# Side-chain swaps in a minibinder against GrdX

The starting design was a helical minibinder of 63 residues, modelled against the GrdX protein of Eubacteriales. All structures and binding outcomes described here were predicted by computation, and none came from an assay.

Target sequence: MEGKIIMVTNNPALKQSHYPDVEKIYIEEKGIQNVLCYVRDQIHKGHRLLTHPLSGSLKPNENPYKSILISKNCVQVDFAQLEIVENCIESARKFIEGKRLPDYGQKVMNDFMIVDKTIIESGLKK

Starting design: QSLKERILEKLRKRPKYKDLAKALSGAKNMEEMVKAAIEYLEKNGTPDGPRAVQYLFTTLANQ

In silico complex, binder last:
Amino acid sequence: MEGKIIMVTNNPALKQSHYPDVEKIYIEEKGIQNVLCYVRDQIHKGHRLLTHPLSGSLKPNENPYKSILISKNCVQVDFAQLEIVENCIESARKFIEGKRLPDYGQKVMNDFMIVDKTIIESGLKK
Amino acid sequence: QSLKERILEKLRKRPKYKDLAKALSGAKNMEEMVKAAIEYLEKNGTPDGPRAVQYLFTTLANQ
Repeated sequence: MEGKIIMVTNNPALKQSHYPDVEKIYIEEKGIQNVLCYVRDQIHKGHRLLTHPLSGSLKPNENPYKSILISKNCVQVDFAQLEIVENCIESARKFIEGKRLPDYGQKVMNDFMIVDKTIIESGLKK
Repeated sequence: QSLKERILEKLRKRPKYKDLAKALSGAKNMEEMVKAAIEYLEKNGTPDGPRAVQYLFTTLANQ
């Protein structure tokens, strides 16, 4: 890990979390669109993706909780990473327009929070 | 039915995931199951375990 990290997350399980050398940006709205758009805007400023914004291409919004790591340090804008994030935003938009999320119930929603948290924590240990 | 139980049930139905399902059966909670899945997949040649687990678990949760 080189330099400090910014975690951009909408996951309530991470709202009160603290990690060494990690700045947290918490997004209040559920759904991945605002997280993705915030990250895209930071990449335009020279921040770099440290994790992939979507886990797959087909069902990006089925887990409403998303966390993404980006670099704290700004460098030259990486247009390949911008393209990745823009494609993720478009895929998420198409999915939201075409389907509504199931009513999972609180137990499953809590489990989705844990899945997202556990995965992003594994990225911090690099 | 919890997400953990749902995922295990779906994994057990697929022959290619039989060993993964066994590796995850001892997990006491969702956090342990995610960590075990990442470890299993990376040991078995998956280069980005966290991303693969996120995709797999999300996909299985909605079948």

Binder Leu3 in helix 1, with Met30, Val34 and Lys35 in helix 3, lay along the target helix spanning Lys107 to Ser122. Binder helix 4 set Arg51, Gln54 and Tyr55 against the target loop around Ser55, while its Asn62 reached target Glu62 and Tyr104.

Each design was compared with the reference, meaning the best design so far.

## 1. V34Y

Computed binding went down sharply with V34Y. Binder Val34 had rested against target Val115 and Thr118, and the variant could not be placed reliably. The tyrosine ring probably needed more room than the two helices allowed.

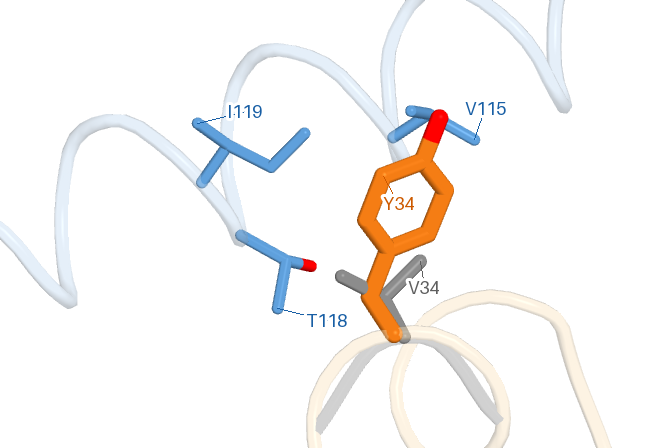
V34Y laid onto the earlier pose, with the old side chain gray, the new one orange, and target Val115, Thr118 and Ile119 blue. Dashes in these pictures mark polar contacts in a single prediction; a bond that most other predictions lack is treated as absent in the text.

## 2. S2P+M30A+N62H

S2P+M30A+N62H was predicted to destabilize the complex greatly. Binder Ser2 had touched target Lys107, binder Met30 had covered target Asp111, Ile114 and Val115, and binder Asn62 had hydrogen-bonded to target Glu62 and Tyr104. No dependable pose emerged. Lost nonpolar surface or disturbed hydrogen bonds could have been responsible, but no swap was isolated.

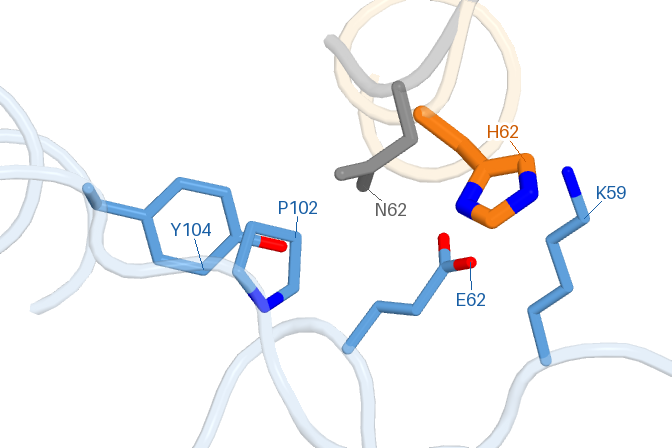
N62H laid onto the earlier pose, near target Glu62 and Tyr104.

## 3. Y55N

Y55N was predicted to be harmless, but brought no gain and was not kept. Binder Tyr55 had leaned on target Ser55 and Gly56. Asparagine retained the serine contact and added a hydrogen bond to it, perhaps offsetting the loss of the ring.

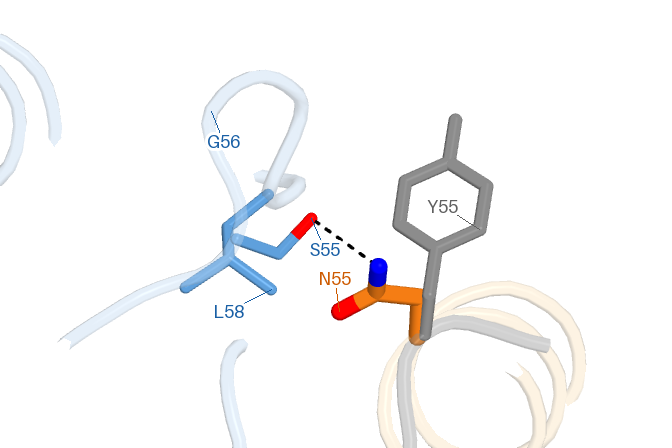
Y55N beside target Ser55, Gly56 and Leu58.

## 4. L3F

L3F left computed binding about the same, so leucine stayed. At binder position 3, phenylalanine still met target Asp111 and Phe112, but lost the contact with Val108 and the backbone hydrogen bond to Asp111. The patch apparently accepted either hydrophobic residue without rewarding extra bulk.

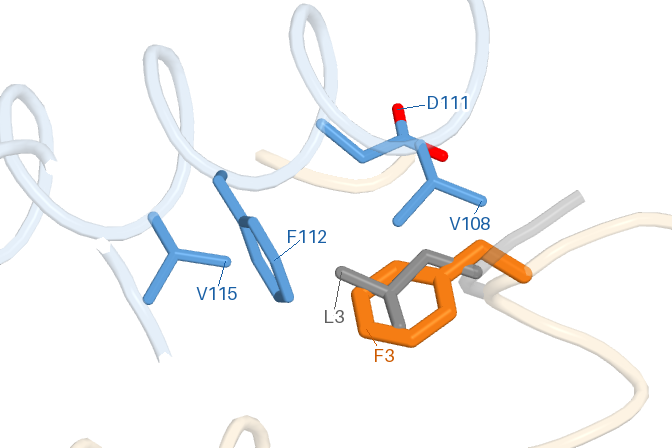
L3F with target Val108, Asp111, Phe112 and Val115.

## 5. Q54R

Q54R gave a better predicted binder and became the reference. Binder Gln54 had contacted target Ser55 and Ile119 and hydrogen-bonded to target Lys66. Arginine stayed against Ile119, formed salt bridges with target Glu62 and Asp116, and hydrogen-bonded to the backbone of target Asn63 and Tyr65. Its long, positively charged side chain offers several hydrogen-bond donors, which suits a site lined with carboxylates and backbone carbonyls. These gains seemingly outweighed the like charge of nearby Lys66.

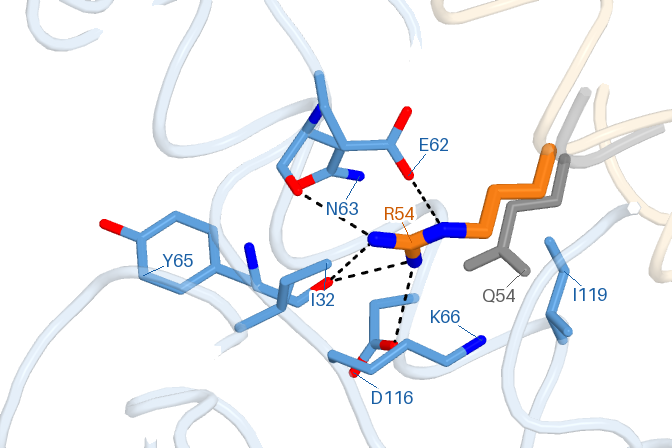
Q54R among target Glu62, Asn63, Tyr65, Lys66, Asp116 and Ile119.

## 6. K18R+M33F+P47I

K18R+M33F+P47I was computed to be roughly neutral and was not carried forward. These binder positions, in helix 2, helix 3 and a loop respectively, made no lasting contact with the target before or after, consistent with the lack of effect.

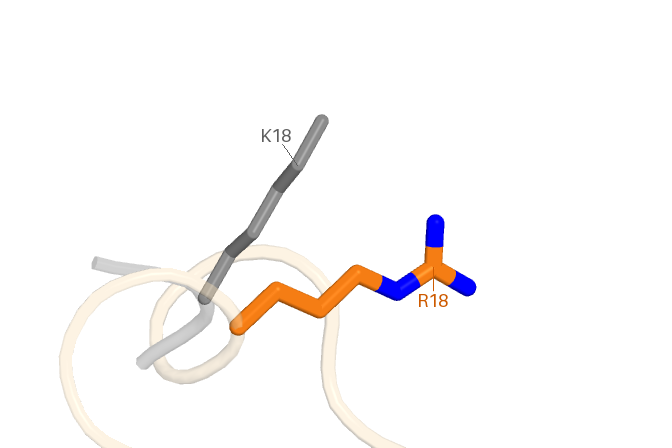
K18R, with no target residue close enough to draw.

## 7. R54S+Y55E

R54S+Y55E was predicted to be very harmful. Serine at binder position 54 only grazed target Ile119, and arginine's salt bridges and backbone hydrogen bonds were gone. Binder Glu55 kept tyrosine's contact with target Ser55 but not with Lys59. Design 5 suggested that losing arginine mattered, although the glutamate may also have contributed.

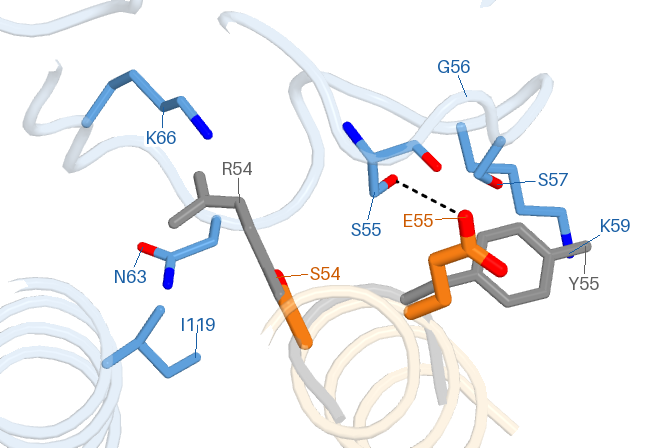
R54S+Y55E with target Ser55, Lys59, Asn63, Lys66 and Ile119.

## 8. E31F+R51N+Y55L

A far poorer predicted binder resulted from E31F+R51N+Y55L. Binder Arg51 had touched target His52 and hydrogen-bonded to the backbone of target Leu54 and Ser55, whereas the shorter asparagine merely rested on Ser55. Binder Leu55 moved onto target Gly56 and Leu58, and binder Arg54 lost its hydrogen bond to target Asn63. Binder Phe31 removed a like charge near target Glu121 and reached Thr118, which binder Lys35 no longer touched. The new contacts may have failed to repay the lost hydrogen bonds.

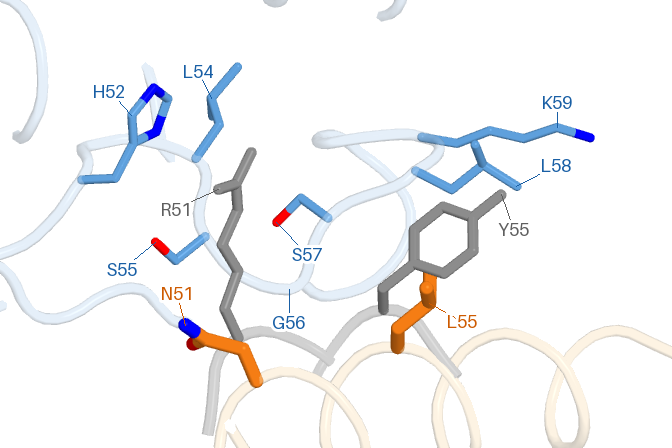
R51N+Y55L along target His52, Leu54, Ser55, Gly56 and Leu58.

## 9. L41Y+R51E

With L41Y+R51E, computed binding went up, and both swaps entered the reference. Binder Glu51 gave up arginine's backbone hydrogen bonds, but lay against target Leu54 and formed a salt bridge with target Lys66. That lysine also sat beside binder Arg54, so an acid plausibly eased a crowding of positive charge. In binder helix 3, Tyr41 made no persistent target contact, though Ile38 newly met target Ile119. The salt bridge was the likelier cause, but neither swap was tested alone.

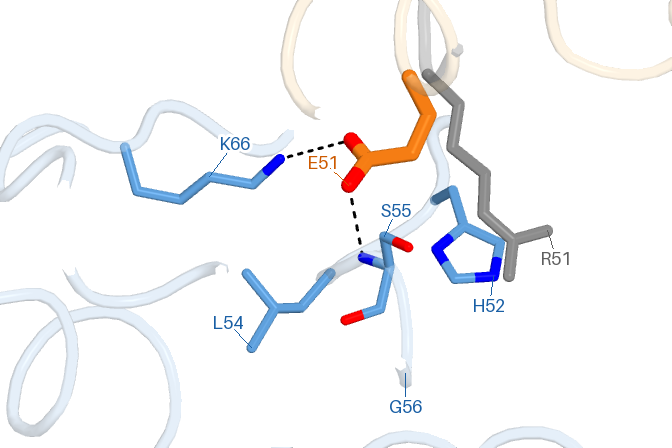
R51E with target His52, Leu54, Ser55 and Lys66.

## 10. E31M+E51A+Y55F

E31M+E51A+Y55F was computed to be unfavorable. Alanine at binder position 51 touched target Ser55 but could not pair with Lys66, a plausible source of the decline. Binder Phe55 kept only target Ser57 of tyrosine's partners. Binder Met31 removed the like charge near target Glu121, yet scarcely reached Ile114 and Thr118.

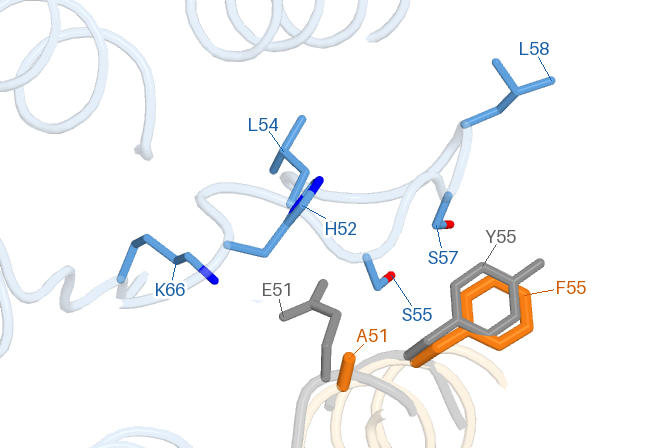
E51A+Y55F near target Leu54, Ser55, Ser57 and Lys66.

## 11. K4R+L20M

Computed binding went down with K4R+L20M. Neither binder position, in helices 1 and 2, engaged the target steadily before or after, and binder Asp48 even gained a hydrogen bond to target Ser55. The contacts did not explain the decline.

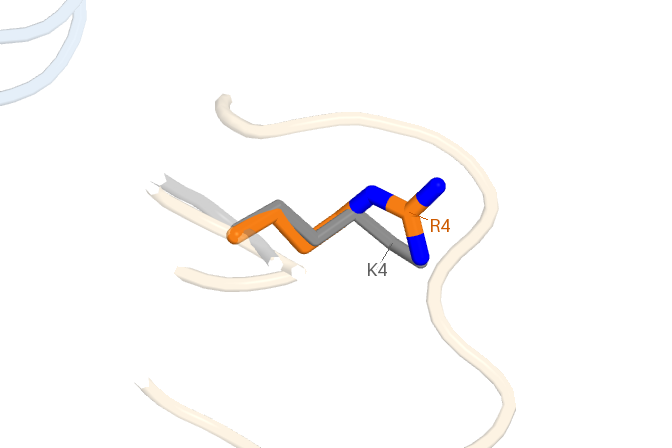
K4R, with no target residue within drawing range.

## 12. Y17N

Y17N was predicted to destabilize the complex. Neither residue at this binder loop position held a target contact. Elsewhere, binder Val53 and Phe57 gained contacts, while binder Met30 left target Val115 and binder Arg54 stopped resting on target Lys66. The tyrosine may have supported the binder's own fold, but the contacts gave no clear answer.

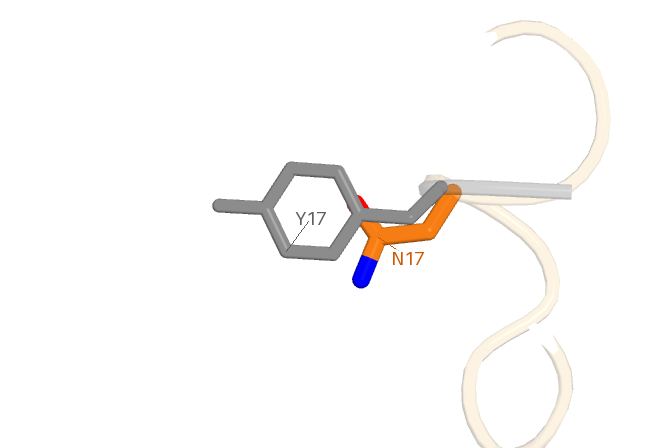
Y17N, with no target residue near enough to show.

## 13. D48V

D48V was computed to be strongly unfavorable. Binder Asp48, in the loop before helix 4, had only brushed target His52. Valine lost that touch, and binder Arg54 no longer lay against target Lys66. Such small changes hardly explained so large an effect. Aspartate often stabilizes turns and helix starts, a role that branched, nonpolar valine might have filled badly.

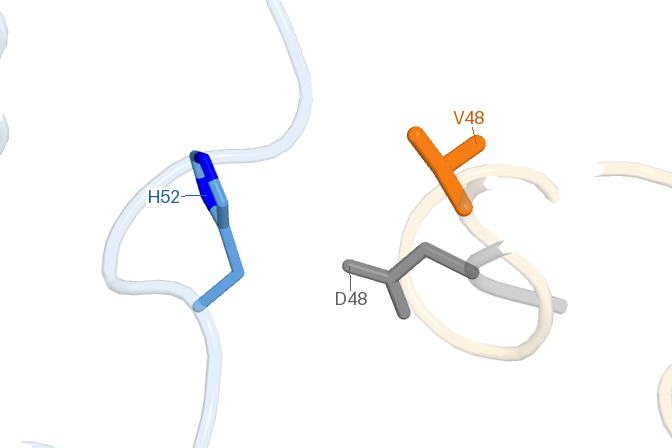
D48V beside target His52.

## 14. E31R+D48E+F57N

E31R+D48E+F57N made a much poorer predicted binder. Binder Glu31 had sat near target Glu121, binder Asp48 had grazed target His52, and binder Phe57 had lightly met target Phe112 and Val115. The variant found no reliable pose. Any benefit of reversing the charge at position 31 was perhaps outweighed by altering the loop or placing a polar group against a hydrophobic patch.

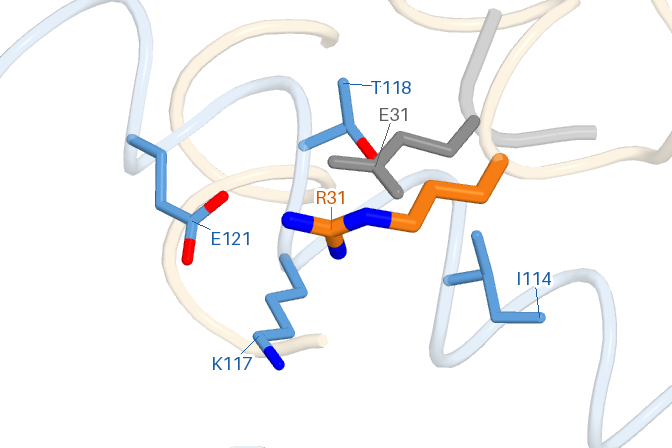
E31R laid onto the earlier pose, near target Ile114, Lys117, Thr118 and Glu121.

## 15. L11M+V34A+T46V

L11M+V34A+T46V was predicted to be helpful, and all three swaps joined the reference. Binder Ala34 kept valine's contact with target Thr118 but released Val115. Meanwhile binder Leu3, Ile38 and Phe57 gained contacts with target Val108, Thr118 and Val115, respectively. A smaller residue may have let the helices settle together, which would also fit the result with tyrosine in design 1. Binder positions 11 and 46 stayed off the interface, but could have contributed through the fold.

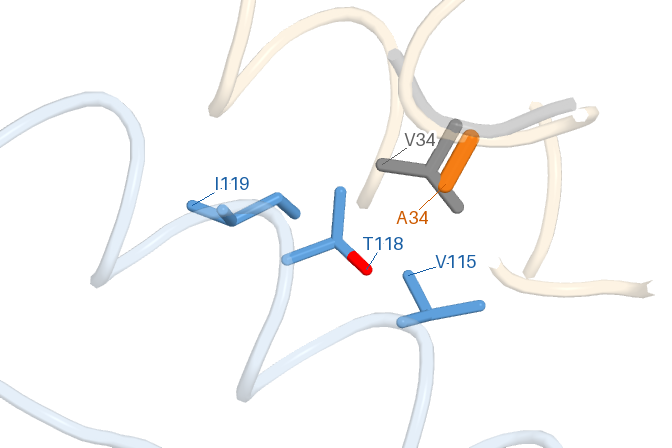
V34A facing target Val115, Thr118 and Ile119.

## 16. S2W+P50Y

Computed binding went down steeply with S2W+P50Y. Binder Ser2 had skimmed target Lys107 and Asp111, while binder Pro50, in helix 4, had sat on target Ile119. No trustworthy placement was found for the variant. Either large ring might have crowded the interface, and losing proline might have altered the start of the helix.

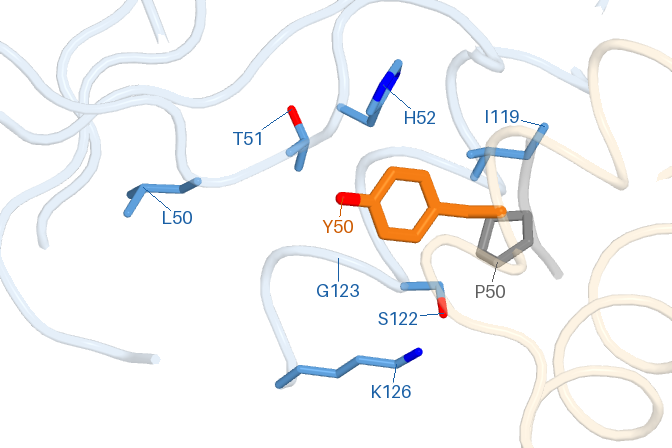
P50Y laid onto the earlier pose, near target His52, Ile119, Ser122 and Lys126.

## 17. I38L+E51L

I38L+E51L was predicted to be harmful, and the reference stood. Binder Leu38 preserved the contacts with target Thr118 and Ile119. Binder Leu51 touched target His52 and Leu54 but forfeited the salt bridge to Lys66. Binder Glu42 also lost its salt bridge with target Lys126, and binder Leu3 lost its contact with target Val108 and its hydrogen bond to Asp111. As in design 10, nonpolar contact seemed a poor substitute for charge pairing at position 51, though neither design isolated that swap.

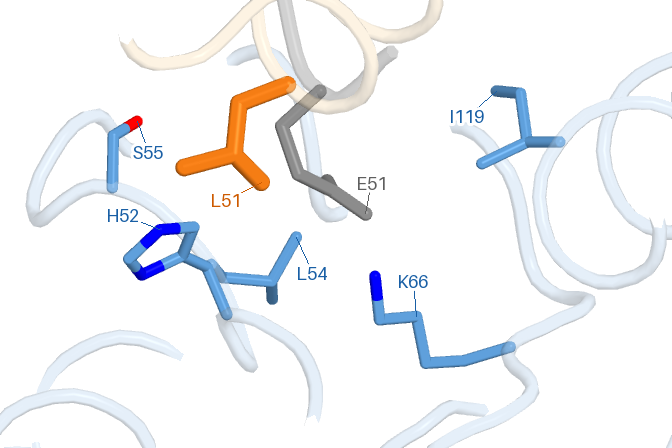
E51L with target His52, Leu54 and Lys66.

## The final design and what GrdX wants from a binder

Design 15 was the best overall, a far better predicted binder than the start, with a confidently modelled interface. It carried L11M+V34A+L41Y+T46V+R51E+Q54R.

Final design: QSLKERILEKMRKRPKYKDLAKALSGAKNMEEMAKAAIEYYEKNGVPDGPEAVRYLFTTLANQ

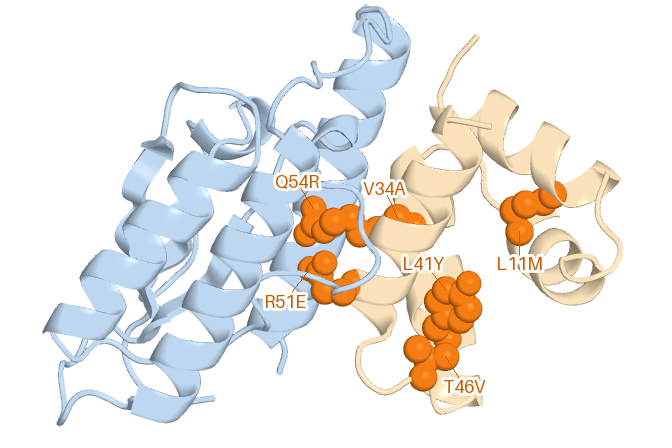
The whole final complex, with the target pale blue, the binder pale orange and side chains that differ from the start as orange spheres.

The predictions favored complementary charges on binder helix 4. The clearest case was arginine at position 54, which in the final design paired with target Asp116 and hydrogen-bonded to the backbone of target Tyr65. Glutamate at binder position 51, facing target Lys66, also appeared favorable, though only in combined swaps. Binder Glu42, Thr58 and Asn62 added polar links to target Lys126, Asn63 and Tyr104, respectively.

Along the target helix, the predictions favored a close nonpolar fit from binder Leu3, Met30, Ile38, Pro50 and Phe57, with a small side chain at position 34. Binder position 3 tolerated phenylalanine, and position 55 tolerated asparagine.

The predictions disfavored a bulky ring at binder position 34 and, less certainly, a ring at 50, a short side chain at 54 or an uncharged one at 51. They also favored keeping binder Tyr17 and Asp48, where single swaps lowered computed binding despite little or no direct contact with the target.